Client: The target is a resolvase/invertase-type recombinase catalytic domain-containing protein from Dactylosporangium: MDANLPPLRAVIYLRQMTHVAECAAHADRHGYDTVDTVHDPDGVLLQELLNRAMLGELDVIVTWDYAGLPHNTVPRVELVEQSR

The starting antibody Fv, numbered sequentially along each chain, is: VH: DVQLQESGPSLVKPSQTLSLTCSVTGDSVTRFYWSWIRKFPGNRLEYMGYVNWDGGTFYNPSLKSRISITRDTSKNQYYLDLNSVTTEDTATYYCANKAFAYWGQGTLVTVSA VL: DIVLTQSPATLSVTPGNSVSLSCRASQSVSSLLHWYQQKSHESPRLLIKAASTLLSGIPSRFSGSGSGTDFTLSINSVETEDFGMYFCQQLSNLPFTFGGGTKLEIK

A model of the two together, with the target as the first chain:
């Protein structure tokens, strides 16, 4: 990450909060500015989160293992379980 | 502030490759997606494609056999190559950042014998 | 591809009057629609993002409304610098298609 640019704005997205600490630690290690943590057990907040990403209102979505998020596409998505 | 500037030739012959550079300041080409758009005579805009934060690309299916978008992270530039051009590729070419808040000034490319 | 149909194609207005420009999508784009102004020999200028959010530095006489398939750009009390082309763009599905434009011209 370029030291002269603002940190990437991250949102932690979890269907279950079991691994929230691991996701927060991941964001901290990468120097992200975690601007929100979304607990979405029913999946009803997902589309609005993806819309915000498409509009450039957040930079990266950090999640533990939720495979229903797009990967390597316009929204940047990082699965913490896979990056360990 | 983010600034984008297109550069490249203004005249290209049919069957050749049209090659353009977008130079970026105020942000990094490794962050988000970076787009190419063109405007034909008659005011029709066409989204051509992007290069993403990880180097992945999207190409409009209307162009996918002819288009390539690449980047050089050390120069903070990204590029458009459009091969096998015809006069129908005559247009003003723009680069634009994420969410299309910043656009280059555009460069007119004429395809003519 | 999602088709965006803008109407009218040309809109003649006397400065000081108000206008509305229409953009209709062939399928829902939720609120993922941008409005642009483009004057001759200039690049597009983003006016409204996400259907209704006015960008910083854009005069408050511009506003946007709508969601799904039907969107409106409104200009209250048109000024002479507002004449030019207006485009909508959807960001719901790739490719991020544009409308055909509305030309705003002096009556």
């Amino acid at each position: 990450m370029d030291a002269n640019l603002p940190p990437l704005r991250a949102v932690i997205y979890l269907r279950q909060m079991t691994h929230v600490a691991e996701c927060a630690a991941h964001a901290d290690r990468h120097g992200y500015d975690t601007v929100d943590t979304v607990h979405d057990p029913d999946g009803v907040l997902l589309q609005e989160l993806l819309n915000r990403a498409m509009l450039g209102e957040l930079d990266v979505i950090v999640t533990w293992d939720y495979a229903g998020l797009p990967h390597n596409t316009v929204p940047r998505v990082e699965l913490v379980e896979q990056s360990r | 502030d983010v600034q984008l500037q297109e550069s490249g030739p203004s005249l290209v012959k049919p069957s050749q490759t049209l090659s353009l550079t977008c130079s970026v300041t105020g942000d990094s080409v490794t962050r988000f997606y970076w787009s190419w758009i063109r405007k034909f005579p008659g005011n029709r805009l066409e989204y051509m494609g992007y290069v993403n934060w990880d180097g992945g690309t999207f190409y409009n299916p209307s162009l996918k056999s002819r288009i390539s978008i690449t980047r050089d992270t050390s120069k903070n530039q990204y590029y458009l190559d459009l091969n096998s051009v015809t006069t129908e590729d005559t247009a003003t070419y723009y680069c634009a950042n994420k969410a299309f808040a910043y656009w280059g000034q555009g460069t007119l490319v004429t395809v003519s014998a | 591809d999602i088709v965006l149909t803008q109407s009218p194609a040309t809109l003649s207005v006397t400065p000081g009057n108000s206008v509305s420009l229409s953009c209709r999508a062939s399928q829902s784009v939720s609120s993922l629609l941008h409005w642009y102004q483009q004057k001759s020999h200039e690049s597009p200028r983003l006016l409204i993002k996400a259907a209704s959010t006015l960008l910083s530095g854009i005069p408050s006489r511009f506003s946007g409304s709508g969601s799904g398939t039907d969107f409106t750009l409104s200009i209250n009390s048109v000024e002479t610098e507002d004449f030019g082309m207006y485009f909508c763009q959807q960001l719901s599905n790739l490719p991020f298609t544009f409308g055909g434009g509305t030309k705003l011209e002096i009556k």

Consultant: All structures and outcomes here are a model's predictions, plausible but unverified by measurement.

Client: The first variant has tryptophan in place of VH Asp27, which grazes target Leu5, and methionine in place of VH Asn52, which hydrogen-bonds to the backbone of target Thr73. Is the predicted effect on affinity positive, negative, or null?

Consultant: Strongly negative. The model cannot place this variant reliably, so its contacts are unknown. Methionine's side chain cannot donate a hydrogen bond, which may matter, but either replacement could be responsible. The starting design remains our template, the best so far.

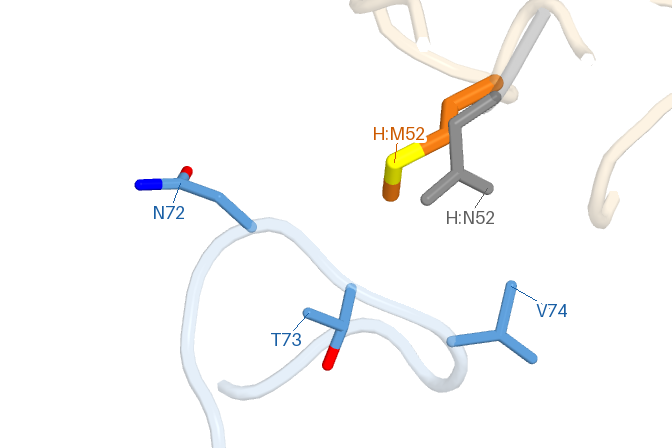
Methionine in place of VH Asn52 near target Asn72, Thr73 and Val74, with the old side chain gray, the new one orange and target residues blue. Here and below, any dashes link polar atoms that lie close in one sampled model; the text follows the consensus of the predictions, so the two can differ.

Client: VL Leu91 brushes target Met54. In what direction, if any, would phenylalanine in its place move predicted binding?

Consultant: Downward. The ring rests against target Met54 and Leu55, so the contacts alone don't explain the loss. It may be too bulky to fit comfortably.

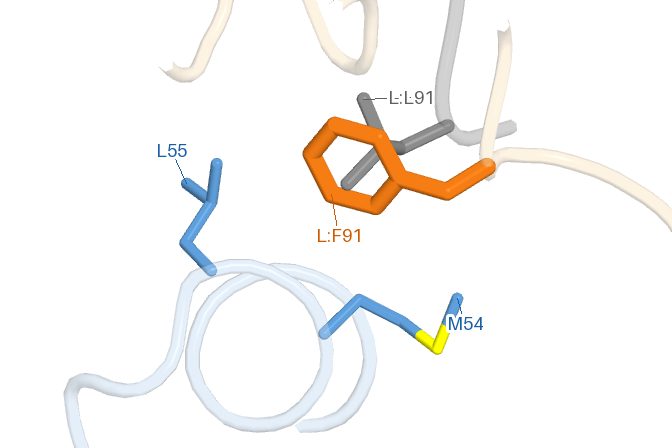
Phenylalanine in place of VL Leu91, with target Met54 and Leu55.

Client: VH Lys98 forms a salt bridge with target Asp59 but lies near the like charge of target Arg9. Does histidine in its place improve modelled binding?

Consultant: No, it is predicted to bind worse. Histidine only skims target Met54 and Gly56. Being mostly neutral, it probably loses more with the salt bridge than it gains by easing repulsion.

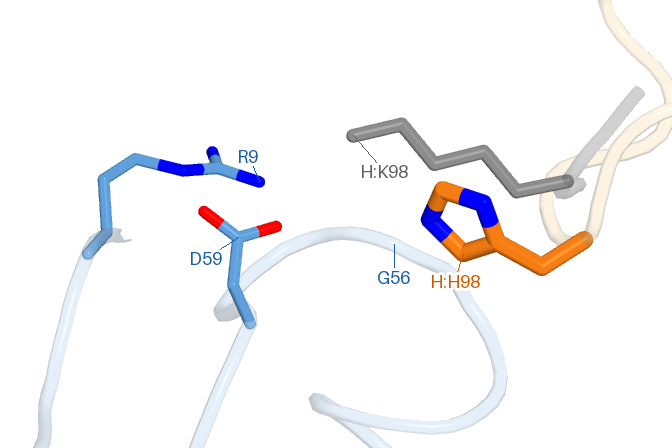
Histidine in place of VH Lys98, with target Arg9, Gly56 and Asp59.

Client: VL Phe96 sits against target Met54. I wonder how tyrosine in its place affects recognition.

Consultant: Predicted recognition suffers, and no dependable arrangement of the complex emerges. The added hydroxyl may be costly to bury beside a nonpolar side chain.

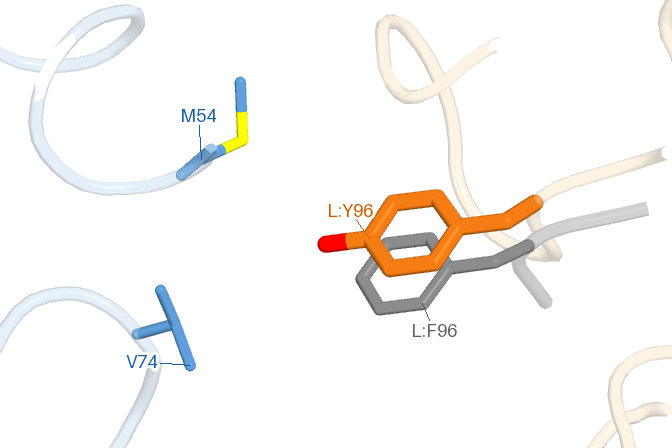
Tyrosine in place of VL Phe96, with target Met54 and Val74.

Client: What happens if we go with glutamate in place of VH Asp54, in CDR-H2, which has no consistent target contact?

Consultant: Predicted binding improves, and this becomes the template. Glutamate makes no lasting contact either, but VH Lys98 gains a hydrogen bond to the backbone of target Leu58, and VL Leu94 now meets target Val74. The benefit may come indirectly, through how the antibody sits.

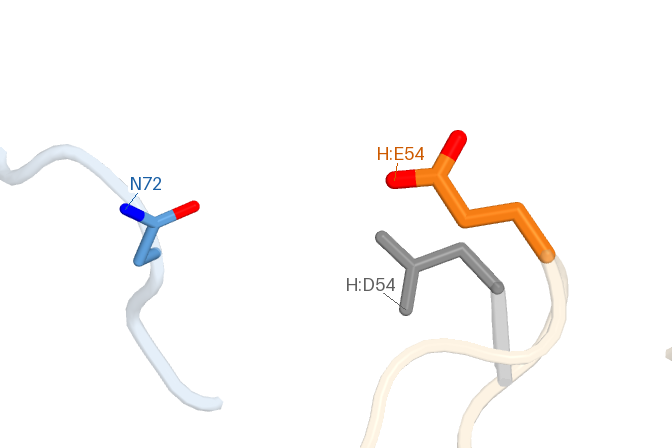
Glutamate in place of VH Asp54, with target Asn72.

Client: VH Ala101, in CDR-H3, also lacks a stable contact. Is the expected effect of glutamate in its place positive, negative, or null?

Consultant: Positive, so it joins the template. Glutamate finds no steady partner, while VL Leu91 settles against target Met54 and VH Lys98 loses its new hydrogen bond. Those shifts don't clearly explain the gain.

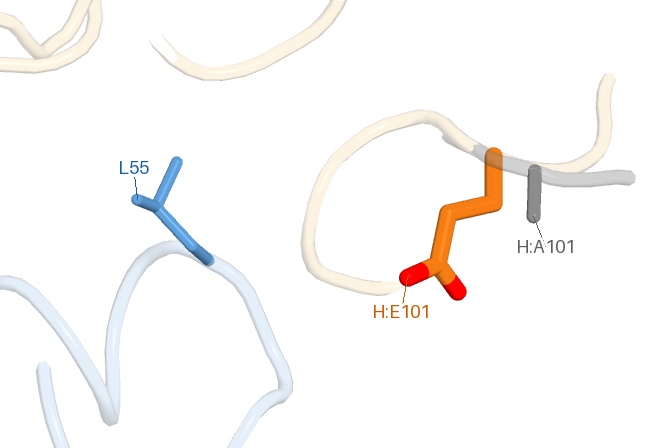
Glutamate in place of VH Ala101, with target Leu55.

Client: In CDR-H1, take histidine in place of VH Phe32, which contacts target Leu8 and Asp59, plus tryptophan in place of VH Tyr33, which contacts target Val74. Which way, if any, would binding move?

Consultant: Upward in the model, and both are carried forward. Histidine keeps only target Asp59, while tryptophan spans target Met54 and Val74. Its broader ring plausibly covers that nonpolar patch better, and polar histidine may suit the aspartate, but neither earns the credit alone.

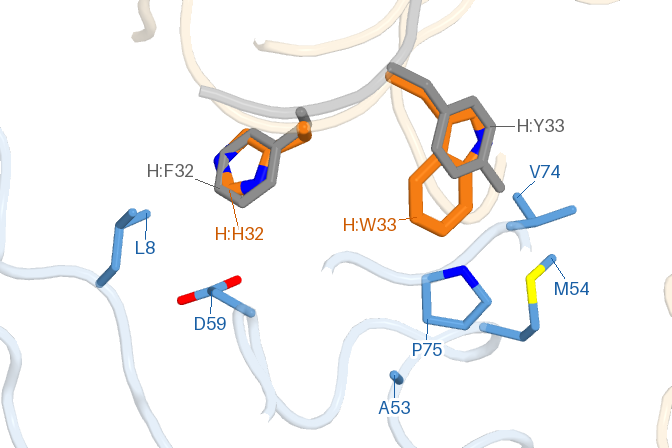
Histidine and tryptophan in place of VH Phe32 and Tyr33, with target Leu8, Met54, Asp59 and Val74.

Client: VH Thr30 just reaches target Arg76. Does serine in its place help?

Consultant: No, predicted binding stays about the same, and the template stands. Serine keeps the faint contact, suggesting threonine's methyl group contributes little.

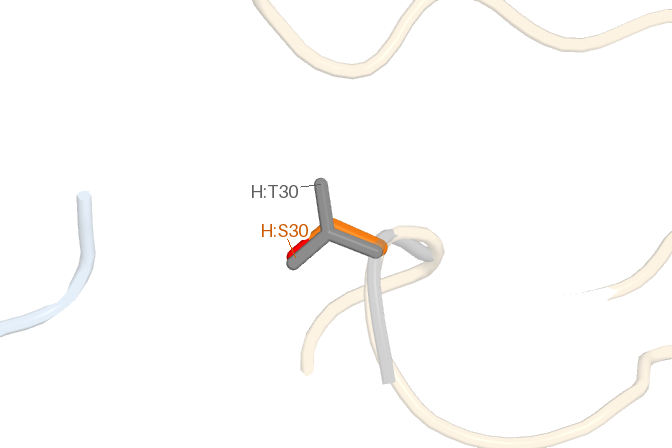
Serine in place of VH Thr30.

Client: Help me understand the effect on recognition of tyrosine in place of VH Gly26, which grazes target Leu5.

Consultant: Modelled recognition looks essentially the same, so glycine stays. Tyrosine also grazes that leucine, and VH Asn76 picks up target Met1. A contact with the possibly mobile end of the chain may be worth little.

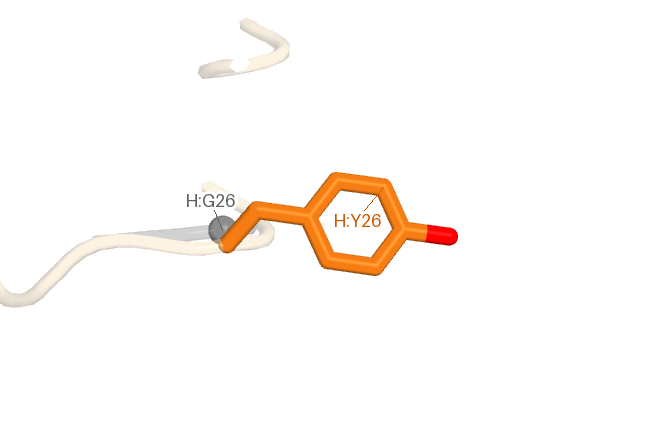
Tyrosine in place of VH Gly26.

Client: VH Arg31 lies against target Leu5 and Leu8 and hydrogen-bonds to the backbone of target Pro6, while VL Leu94 contacts target Val74. What happens with glutamine in place of the arginine and phenylalanine in place of VL Leu94?

Consultant: Predicted binding gets much weaker. Glutamine retains only target Leu8, and phenylalanine holds no regular contact. Glutamine may lack the reach and the ring may fit poorly, but their effects can't be separated.

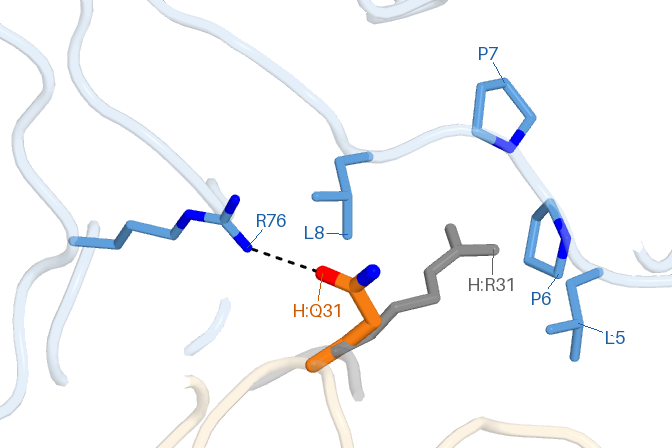
Glutamine in place of VH Arg31, with target Leu5, Pro6, Pro7, Leu8 and Arg76.

Client: Consider glutamate in place of that same VH Arg31, with threonine in place of VL Ser30, which lightly touches target Asn51. Is the predicted effect positive, negative, or null?

Consultant: Negative. Threonine keeps the light touch. Glutamate retains target Leu8 and forms a salt bridge with target Arg76, but gives up target Leu5 and the backbone hydrogen bond. Both variants lacking this arginine fare worse, which suggests its contacts matter, though neither isolates it.

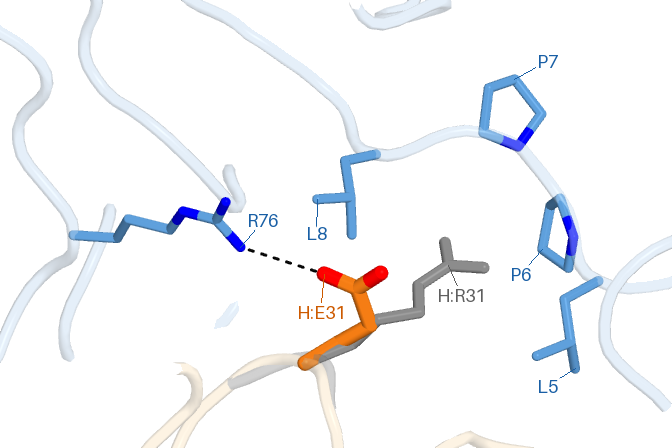
Glutamate in place of VH Arg31, with target Leu5, Pro6, Pro7, Leu8 and Arg76.

Client: VL Leu33 has no persistent target contact. In what direction would phenylalanine in its place move binding?

Consultant: Neither; predicted binding stays put, as does the template. Phenylalanine doesn't engage the target either, probably because this position faces into the antibody.

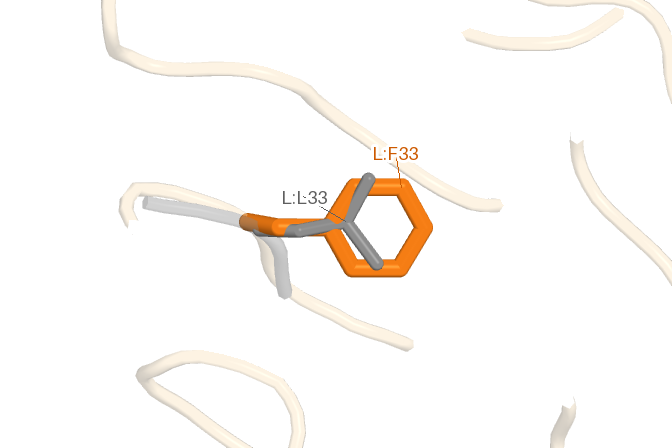
Phenylalanine in place of VL Leu33.

Client: VH Tyr50 leans on target Val74. Does tryptophan in its place make the antibody bind better?

Consultant: No, it is expected to bind worse. Tryptophan still meets that valine, but VH Trp53 loses its contact with target Pro75. The larger ring may nudge CDR-H2 out of position.

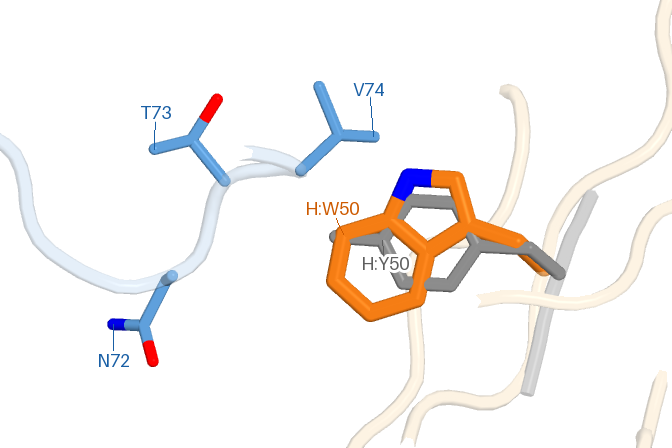
Tryptophan in place of VH Tyr50, with target Asn72, Thr73 and Val74.

Client: I wonder how recognition responds to isoleucine in place of VH Trp33, which bridges target Met54 and Val74.

Consultant: It suffers badly in the prediction. Isoleucine reaches only the valine. Although VL Leu32 gains target Met54, VH Tyr50, Trp53 and Ala99 lose target Val74, Pro75 and Leu55, respectively. A large aromatic here seems to support the surrounding interface.

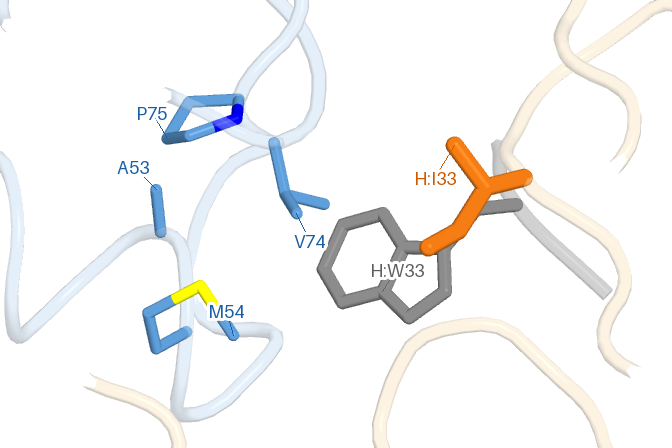
Isoleucine in place of VH Trp33, with target Ala53, Met54, Val74 and Pro75.

Client: What happens with methionine in place of VH Gly26, the glycine brushing target Leu5?

Consultant: Nothing really; computed binding is roughly unchanged, and we keep the template. Like tyrosine, methionine only skims that leucine, so the position looks peripheral.

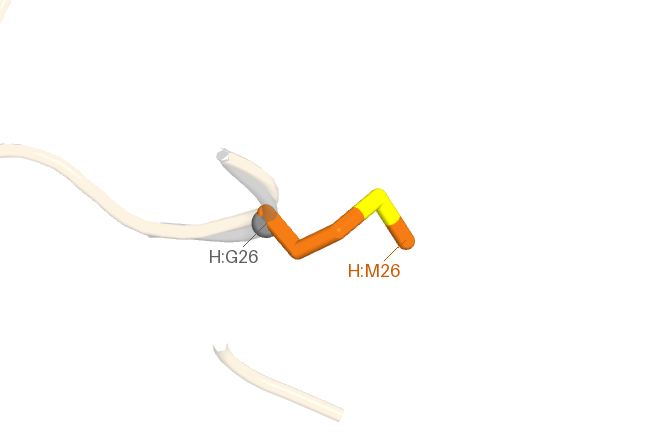
Methionine in place of VH Gly26.

Client: And histidine in place of VL Leu94, which rests on target Val74: is the predicted effect positive, negative, or null?

Consultant: Strongly negative. Histidine scarcely reaches the valine. Phenylalanine also lost this contact in its paired variant, so leucine's branched shape may matter alongside its nonpolar character.

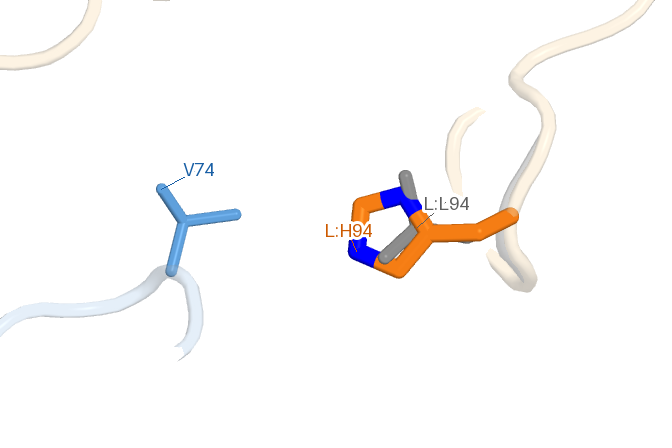
Histidine in place of VL Leu94, with target Val74.

Client: Which design comes out best overall?

Consultant: The one carrying VH His32, Trp33, Glu54 and Glu101, with VL unchanged. It is predicted to bind far better than the start, with a confidently modelled interface: VH: DVQLQESGPSLVKPSQTLSLTCSVTGDSVTRHWWSWIRKFPGNRLEYMGYVNWEGGTFYNPSLKSRISITRDTSKNQYYLDLNSVTTEDTATYYCANKAFEYWGQGTLVTVSA VL: DIVLTQSPATLSVTPGNSVSLSCRASQSVSSLLHWYQQKSHESPRLLIKAASTLLSGIPSRFSGSGSGTDFTLSINSVETEDFGMYFCQQLSNLPFTFGGGTKLEIK

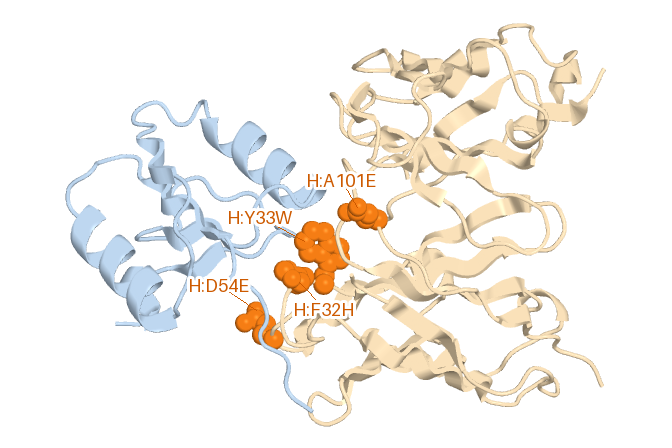
The final complex, with the target pale blue, the binder pale orange and side chains that differ from the start as orange spheres.

Client: What does this target want from a binder?

Consultant: The predictions favor closely fitted nonpolar cover over target Met54, Leu55 and Val74. The aromatic VH Trp33 and VL Phe96 each span the methionine and valine. VL Leu91 adds to the methionine contact, and VH Tyr50 and VL Leu94 to the valine. VH Ala99, VL Leu32 and VL Ala50 surround target Leu55, while VH Trp53 covers target Pro75 and Arg76.

Around that patch, they favor long, positive side chains: VH Lys98 for target Asp59 and, less certainly, VH Arg31 for the target's Leu5 to Leu8 stretch. Glutamates at VH 54 and 101 appear to help indirectly, and VH 26, VH 30 and VL 33 tolerate the replacements tried.

They disfavor extra bulk at VH 50 or VL 91, a hydroxyl on VL Phe96, rings at VL 94, a smaller aliphatic residue at VH 33, and giving up the salt bridge to target Asp59.